The target is tRNA 2-thiouridine synthesizing protein C from Umboniibacter, or possibly one domain of it, and the binder is an antibody Fv.

Target sequence: MRDLLICFTSDPYATPVAQERIDLLIAALNFDRDAALLLLGPSALALNTVQSPSFAKSAAAKLQLLELFDLEDIFVCSSSLPKQTVVPVKELPKSELKALMDEFKNVWIL

Starting Fv: VH: EVQLVESGGGLVQPGGSLRLSCEASEITFSSHRMNWVRQAPGKGLEWVSIIRKLGSTYYADSVKGRFTISRDNSKNTMYLQMNSLRAEDTAVYYCARETDTDYFDFWGQGTLVTVSS VL: QSVLTQPPSVSAAPGQKVTISCSGSSSNIRWRYVSWYQQLPGTAPKLLIYDGNKRPSGIPDRFSGSKSGTSATLGITGLQTGDEADYYCGTYDSSTRSWVFGGGTKLTVL

Here is the predicted structure of the unmutated complex.
């Protein structure tokens, strides 16, 4: 049984809190936790290869940092998933979400 | 074109040490997880160790505490320090480059390690 | 005993087809891509199938991969004598944070 599944459900650019939640995942990986990421619904917008520069760091750039911290599993369930993504992902149908969540001791919905 | 070249294999007595090297011919070495995979004569593939992009390491239980993997990204080289060698460590040792989607796209030719009295 | 289970050998006549199975668990095959490697006698392993059913350049389309639940299958059609080799499945295992391989399958073309 794995340790932690972190689920993002909202547009990463809708509030500053969404960006801070990605930073929390980076911190958890720095402590060598067995963690995976699940992107649901609008949170899949962070996977787009074309994002406008802003004063805030892009969500795509933060996801690429997770790869440097050896995050191995990024699952996605979204109708808006782009054909090309900034990081490798594993697409899931909705029917598989329960089975995936059951593999983890802790499921955090952020 | 990616080439991986292992070196440092040879004959060693039980309890001895060897250091293997794997040199890559490409500038993207630092962007890949690197692995050692071994194959005893007439046997199957056995994963030995991984070093990840930021330097974290994991080992097979059979070698944990005796082997140390390391990398020098400035030299495009990965190393395997093998201490307290045993007869069952006798194998061809391959270095293998891992991609971000979890497969080994390039393998070296292997270097033979023989542990015998 | 290998974490992934393969039949030790398979055989068929030239022009026929074979399948090679690879049985794993929910800590490996269920949620991950399986890769397949061909090892010709006296040579290093070579990538044959990645990302489930993708082939690197130079691998003919008579080699295919599939996955169902905790099992993966390599299919080879139009067998040729040059296909005689050992075939290995491999994947990452999340419970041990390590790579695992099947025990290998020796293909004989009779």
């Amino acid at each position: 049984m794995r340790d932690l599944l972190i689920c993002f459900t909202s547009d990463p650019y809708a509030t500053p809190v969404a960006q801070e939640r990605i930073d929390l995942l980076i911190a958890a990986l720095n402590f060598d936790r067995d963690a995976a990421l699940l992107l649901l619904g609008p949170s899949a917008l962070a996977l787009n290869t074309v994002q406008s520069p802003s004063f805030a760091k892009s969500a795509a750039a933060k996801l690429q940092l997770l790869e440097l911290f050896d995050l191995e599993d990024i699952f996605v369930c979204s109708s808006s998933l782009p054909k090309q993504t900034v990081v490798p992902v594993k697409e899931l149908p909705k029917s598989e979400l329960k089975a995936l969540m059951d593999e983890f001791k802790n499921v955090w919905i952020l | 074109e990616v080439q991986l070249v292992e070196s440092g294999g040879g004959l060693v007595q039980p309890g001895g040490s060897l250091r293997l090297s794997c040199e890559a011919s490409e500038i993207t070495f630092s962007s890949h997880r690197m692995n050692w995979v071994r194959q005893a004569p007439g046997k199957g593939l056995e994963w030995v160790s991984i070093i990840r992009k930021l330097g974290s390491t994991y080992y097979a239980d059979s070698v944990k505490g005796r082997f140390t993997i390391s990398r020098d990204n400035s030299k495009n080289t990965m190393y395997l320090q093998m201490n307290s060698l045993r007869a069952e460590d006798t194998a061809v040792y391959y270095c293998a480059r891992e991609t971000d989607t979890d497969y080994f796209d390039f393998w070296g030719q292997g270097t033979l390690v023989t542990v015998s009295s | 005993q290998s974490v992934l289970t393969q039949p030790p050998s398979v055989s068929a006549a030239p022009g026929q087809k074979v399948t090679i199975s690879c049985s794993g668990s929910s800590s490996n095959i269920r949620w991950r891509y399986v890769s397949w490697y061909q090892q010709l006698p006296g040579t290093a392993p070579k990538l044959l199938i990645y990302d489930g059913n993708k082939r690197p350049s130079g691998i003919p389309d008579r080699f295919s991969g599939s996955k169902s639940g905790t099992s993966a299958t390599l299919g080879i059609t139009g067998l040729q004598t040059g296909d005689e080799a050992d075939y290995y499945c491999g994947t990452y295992d999340s419970s041990t944070r390590s790579w695992v391989f099947g025990g290998g399958t020796k293909l004989t073309v009779l």

The site spans loops bearing D32, D34, D70, E72 and P88, strands bearing D73, F75 and K90, and helical stretches that include N30, E67 to F69, and E96 to E103. Binder residues are labelled VH or VL and numbered sequentially along each chain; all others belong to the target. Every structure and outcome here is computed, not measured. Each trial alters the incumbent, the best design so far, and is compared with it.

The first trial is VL R30H, in CDR-L1, where the arginine forms a salt bridge with E96. Predicted affinity turns out far lower. The model cannot place the variant with confidence, perhaps because histidine is too short and too weakly basic to pair with the glutamate.

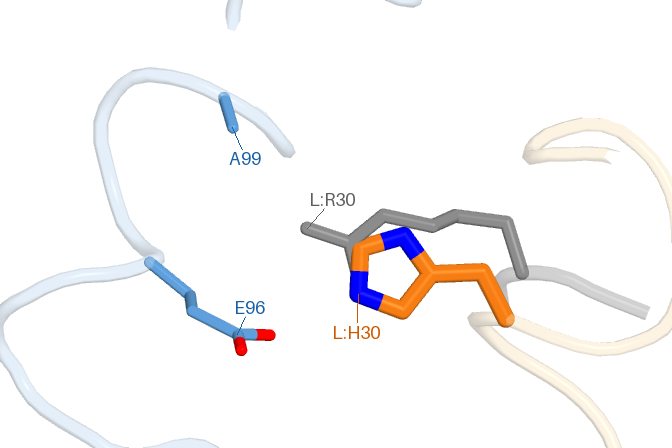
VL R30H beside E96 and A99, with the old side chain gray, the new one orange and target residues blue. Dashes in these pictures mark polar contacts in a single prediction; the text goes by what most predictions agree on, which may be fewer bonds.

VL R30S puts a small hydroxyl side chain in place of the same partner of E96. The modelled interaction is greatly weakened, and again no reliable pose emerges. Both replacements lack arginine's reach and charge, which suggests that one or both matter here.

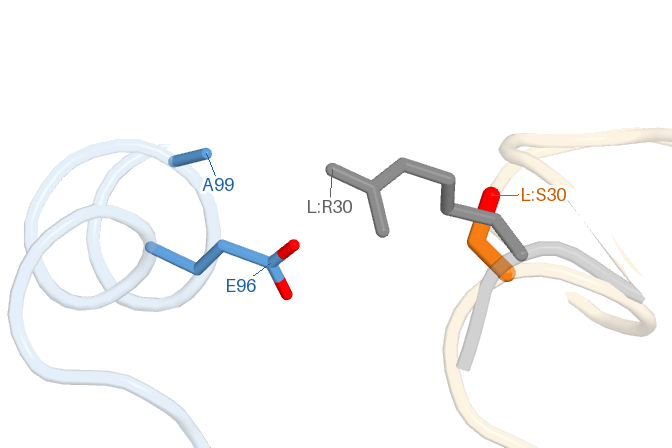
VL R30S with target residues E96 and A99.

VH S56H changes a CDR-H2 serine that only grazes D70. The model suggests that it enhances recognition, and the variant becomes the incumbent. The histidine packs against D32 and hydrogen-bonds to it, probably filling space that serine cannot reach. New salt bridges, from VH R52 to D70 and VH D102 to K90, may also help, although contacts with L68 and L92 lapse.

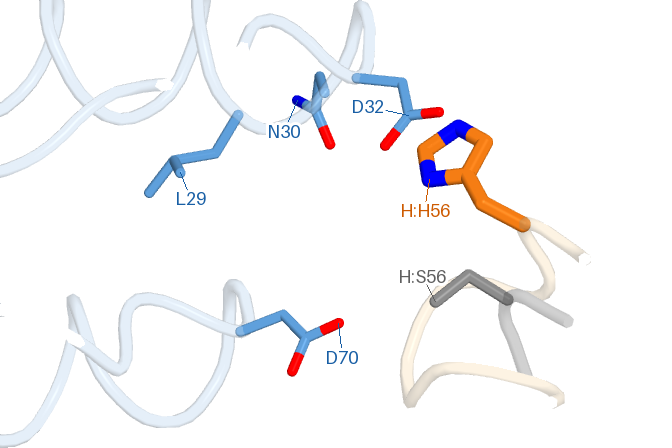
VH S56H with target residues L29, N30, D32 and D70.

VH L54G removes a CDR-H2 side chain that rests on F69. This form is predicted to perform on a par with the incumbent and is not retained. Glycine merely brushes L68, and VH R33 loses its salt bridge to D70, but VH H56 and VH Y58 gain hydrogen bonds to that aspartate, which may compensate.

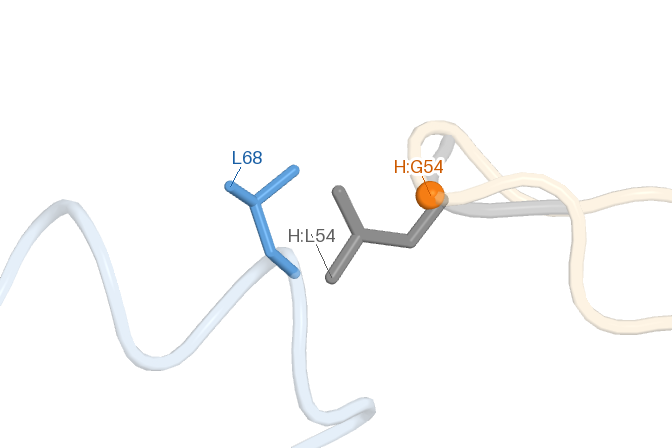
VH L54G near target residue L68, with the old binder superposed on the new pose.

VH L54I exchanges the same leucine on F69 for its isomer. It has little effect on predicted binding, so the incumbent stands. Isoleucine keeps the packing and adds a backbone hydrogen bond to D70, while the salt bridges from VH R52 to D70 and VL R30 to E96 disappear. The position appears tolerant, and neither bridge seems indispensable by itself.

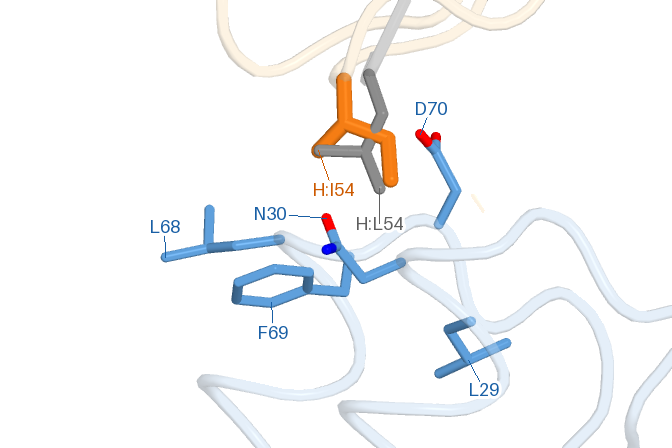
VH L54I with target residues L29, N30, L68, F69 and D70.

VL R97M alters a CDR-L3 arginine that forms a salt bridge with D32, hydrogen-bonds to its backbone and lies against D34. Computed affinity falls sharply, and the pose is unresolved. Methionine is long and flexible, but offers this acidic loop neither charge nor a hydrogen-bond donor.

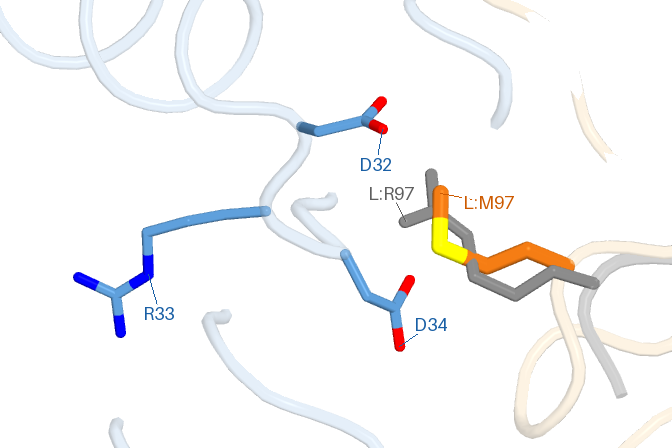
VL R97M with target residues D32, R33 and D34.

VH T101S trims a methyl group from a CDR-H3 residue packed against P88. The modelled interaction is strengthened, and this variant, which retains VH S56H, becomes the incumbent. Serine scarcely reaches P88, and VH D102 moves near the like-charged D73, so the contacts do not explain the gain.

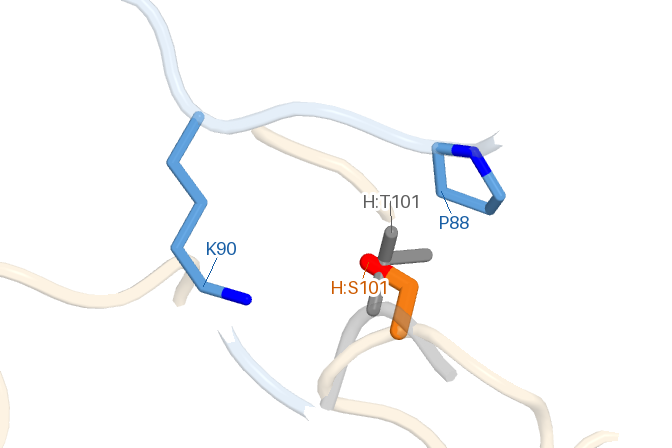
VH T101S with target residues P88 and K90.

VL R97L replaces the arginine bonded to D32 and packed on D34 with a branched hydrocarbon. The model suggests that this severely hinders recognition, and it finds no dependable pose. As with methionine, a nonpolar group probably leaves the aspartates without a suitable partner.

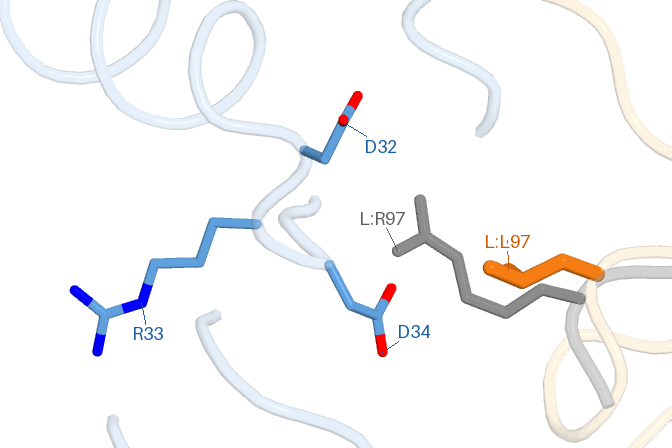
VL R97L with target residues D32, R33 and D34.

VL R97Y offers the same two aspartates an aromatic ring and a hydroxyl. This form is predicted to perform far worse than the incumbent. Tyrosine packs on D34 but loses the bonds to D32, and several VH contacts with N30, D32 and P88 vanish. All three replacements are neutral, pointing to a need for arginine's charged, hydrogen-bonding tip.

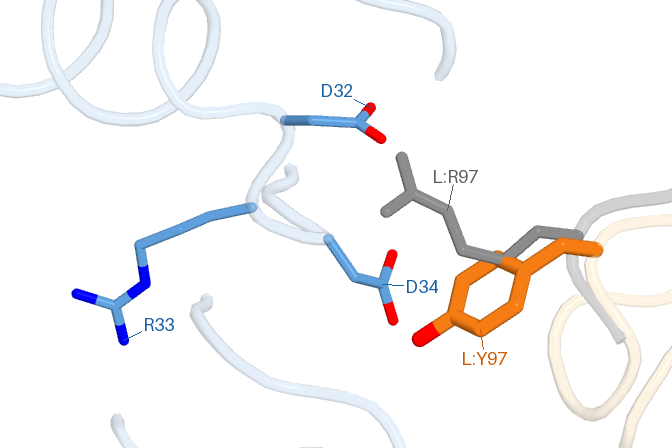
VL R97Y with target residues D32, R33 and D34.

VH D100E lengthens a CDR-H3 acid that touches P88 and the like-charged E67. Predicted binding is essentially unaffected, and the substitution is not kept. Glutamate makes the same contacts, so any repulsion from E67 presumably persists.

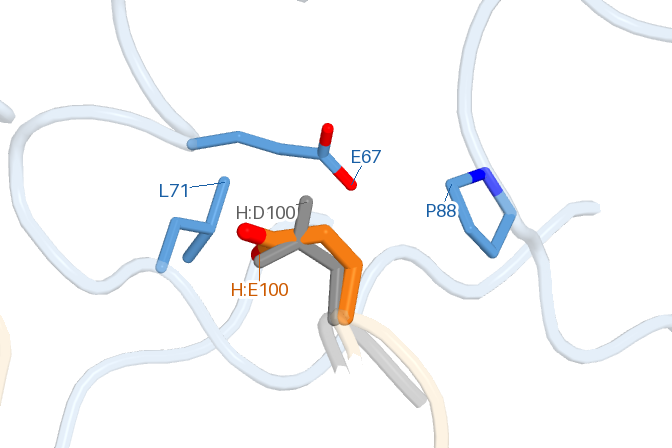
VH D100E with target residues E67, L71 and P88.

VH R52N shortens and neutralizes a CDR-H2 arginine that forms salt bridges with both D70 and E72. Predicted affinity turns out much lower, with no trustworthy pose. Asparagine can donate hydrogen bonds, but probably cannot span the two carboxylates or offset their charge.

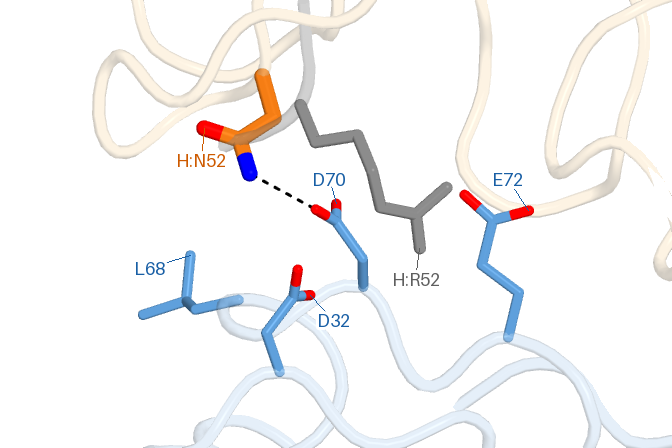
VH R52N with target residues D32, L68, D70 and E72.

VH D102S removes a CDR-H3 carboxylate that pairs with K90 while lying near D73. The modelled interaction is weakened. Serine makes only glancing contact with E72, suggesting that the bridge to K90 is worth more than relief from the neighbouring negative charge.

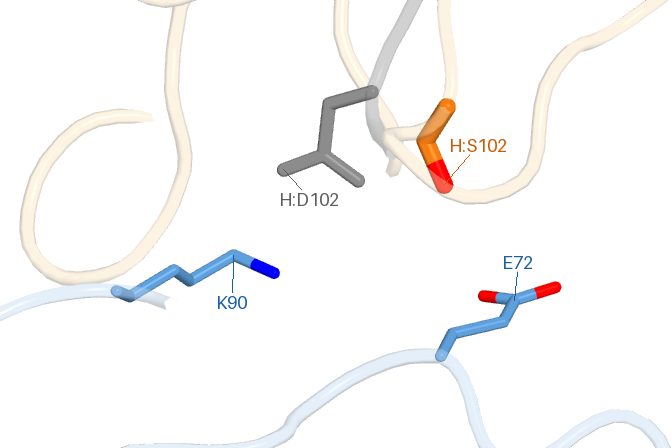
VH D102S with target residues E72 and K90.

VH R52Y sets an aromatic residue in place of the arginine that bridges D70 and E72. The model suggests that recognition is greatly hindered. The Fv adopts a different pose, with the tyrosine against M1 and E103. Taken with the asparagine result, this implies that the arginine helps fix the binder's orientation and that bulk is no substitute.

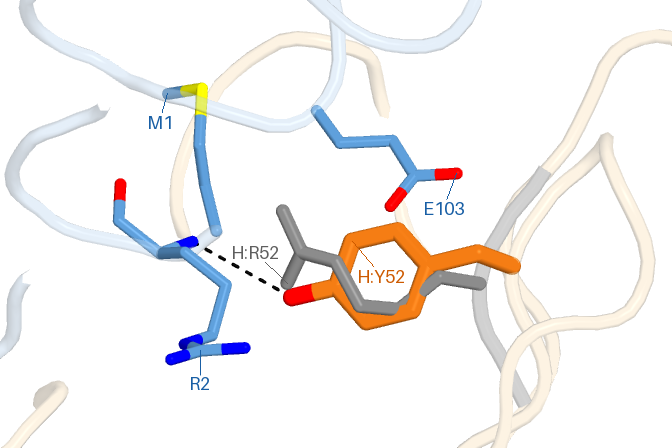
VH R52Y with target residues M1, R2 and E103, the old binder superposed on the new pose.

VH H56K changes the histidine that, in this incumbent, packs on D32 and hydrogen-bonds to the backbone of N30. The lysine form is predicted to perform worse. It makes a salt bridge with D32, but the N30 bond goes, as do contacts from VH K53 to D70 and VH Y58 to D32. The ring's fit seems to count for more than added charge.

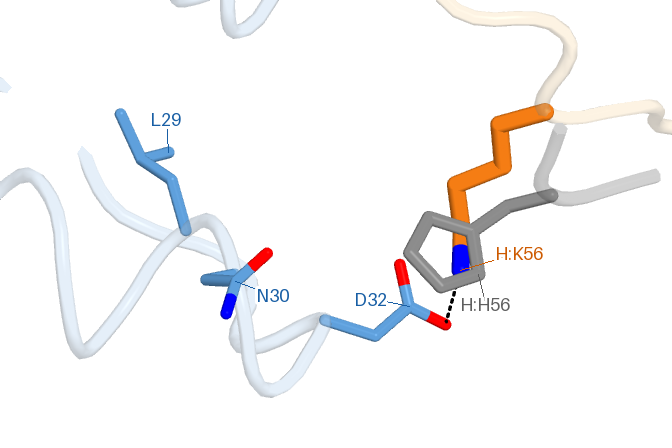
VH H56K with target residues L29, N30 and D32.

VL V34A shrinks a CDR-L1 residue with no persistent target contact. It leaves predicted binding much the same and is not adopted. Alanine also stays clear of the target, and the loss of packing between neighbouring VL Y33 and K90 appears to matter little.

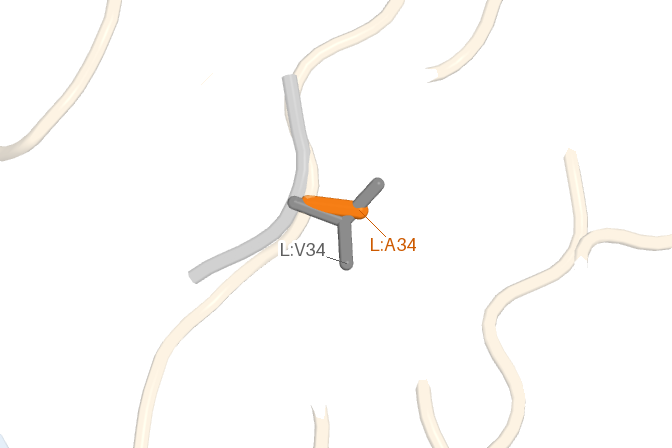
VL V34A, with no target residue close enough to be drawn.

VL R30S is tried again, now alongside both retained VH substitutions, with the arginine still paired to E96. Computed affinity is far lower. Serine makes no lasting contact, and VH contacts with N30, D32 and P88 are lost, although VL Y92 and VL R97 gain bonds to E72. Since VH L54I sheds the E96 bridge without penalty, the arginine may also contribute through overall charge or loop shape.

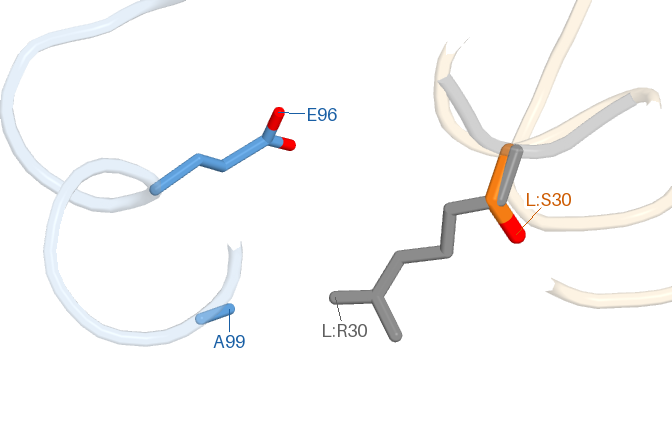
VL R30S with target residues E96 and A99.

The best design overall therefore carries VH S56H and VH T101S. It is predicted to bind far better than the starting Fv, though confidence in its modelled interface is only moderate.

Final Fv: VH: EVQLVESGGGLVQPGGSLRLSCEASEITFSSHRMNWVRQAPGKGLEWVSIIRKLGHTYYADSVKGRFTISRDNSKNTMYLQMNSLRAEDTAVYYCARETDSDYFDFWGQGTLVTVSS VL: QSVLTQPPSVSAAPGQKVTISCSGSSSNIRWRYVSWYQQLPGTAPKLLIYDGNKRPSGIPDRFSGSKSGTSATLGITGLQTGDEADYYCGTYDSSTRSWVFGGGTKLTVL

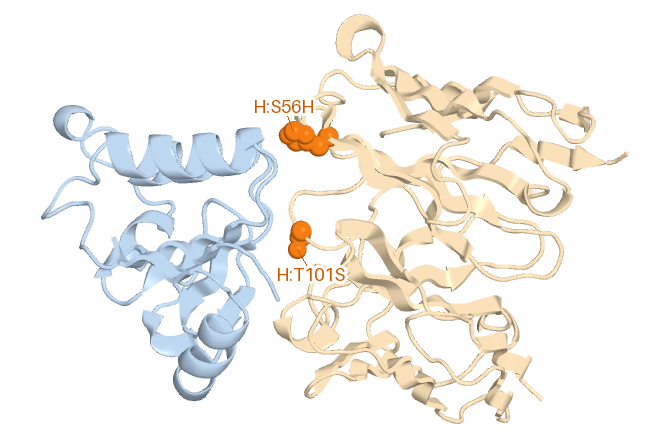
The final complex, with the target pale blue, the binder pale orange and the side chains that differ from the start as orange spheres.

For this largely acidic site, the predictions favor arginine at VL 30 facing E96, at VL 97 facing D32 and D34, and at VH 52 facing D70 and E72. Every replacement tried at these positions is heavily penalized, although lysine is untested. They also favor histidine at VH 56 beside N30 and D32, aspartate at VH 102 opposite K90 and, for unclear reasons, serine over threonine at VH 101. VL W31, lying on F75 and the E96 to E103 helix, and VL R32, paired with E72 and D73, are prominent in the model, but their importance is not tested. VH 54, VH 100 and VL 34 tolerate the substitutions tried without gain. The predictions argue against neutral replacements for the three arginines, against removing the partner of K90, and against assuming that more positive charge always helps, since lysine at VH 56 gains a salt bridge yet fares worse than histidine.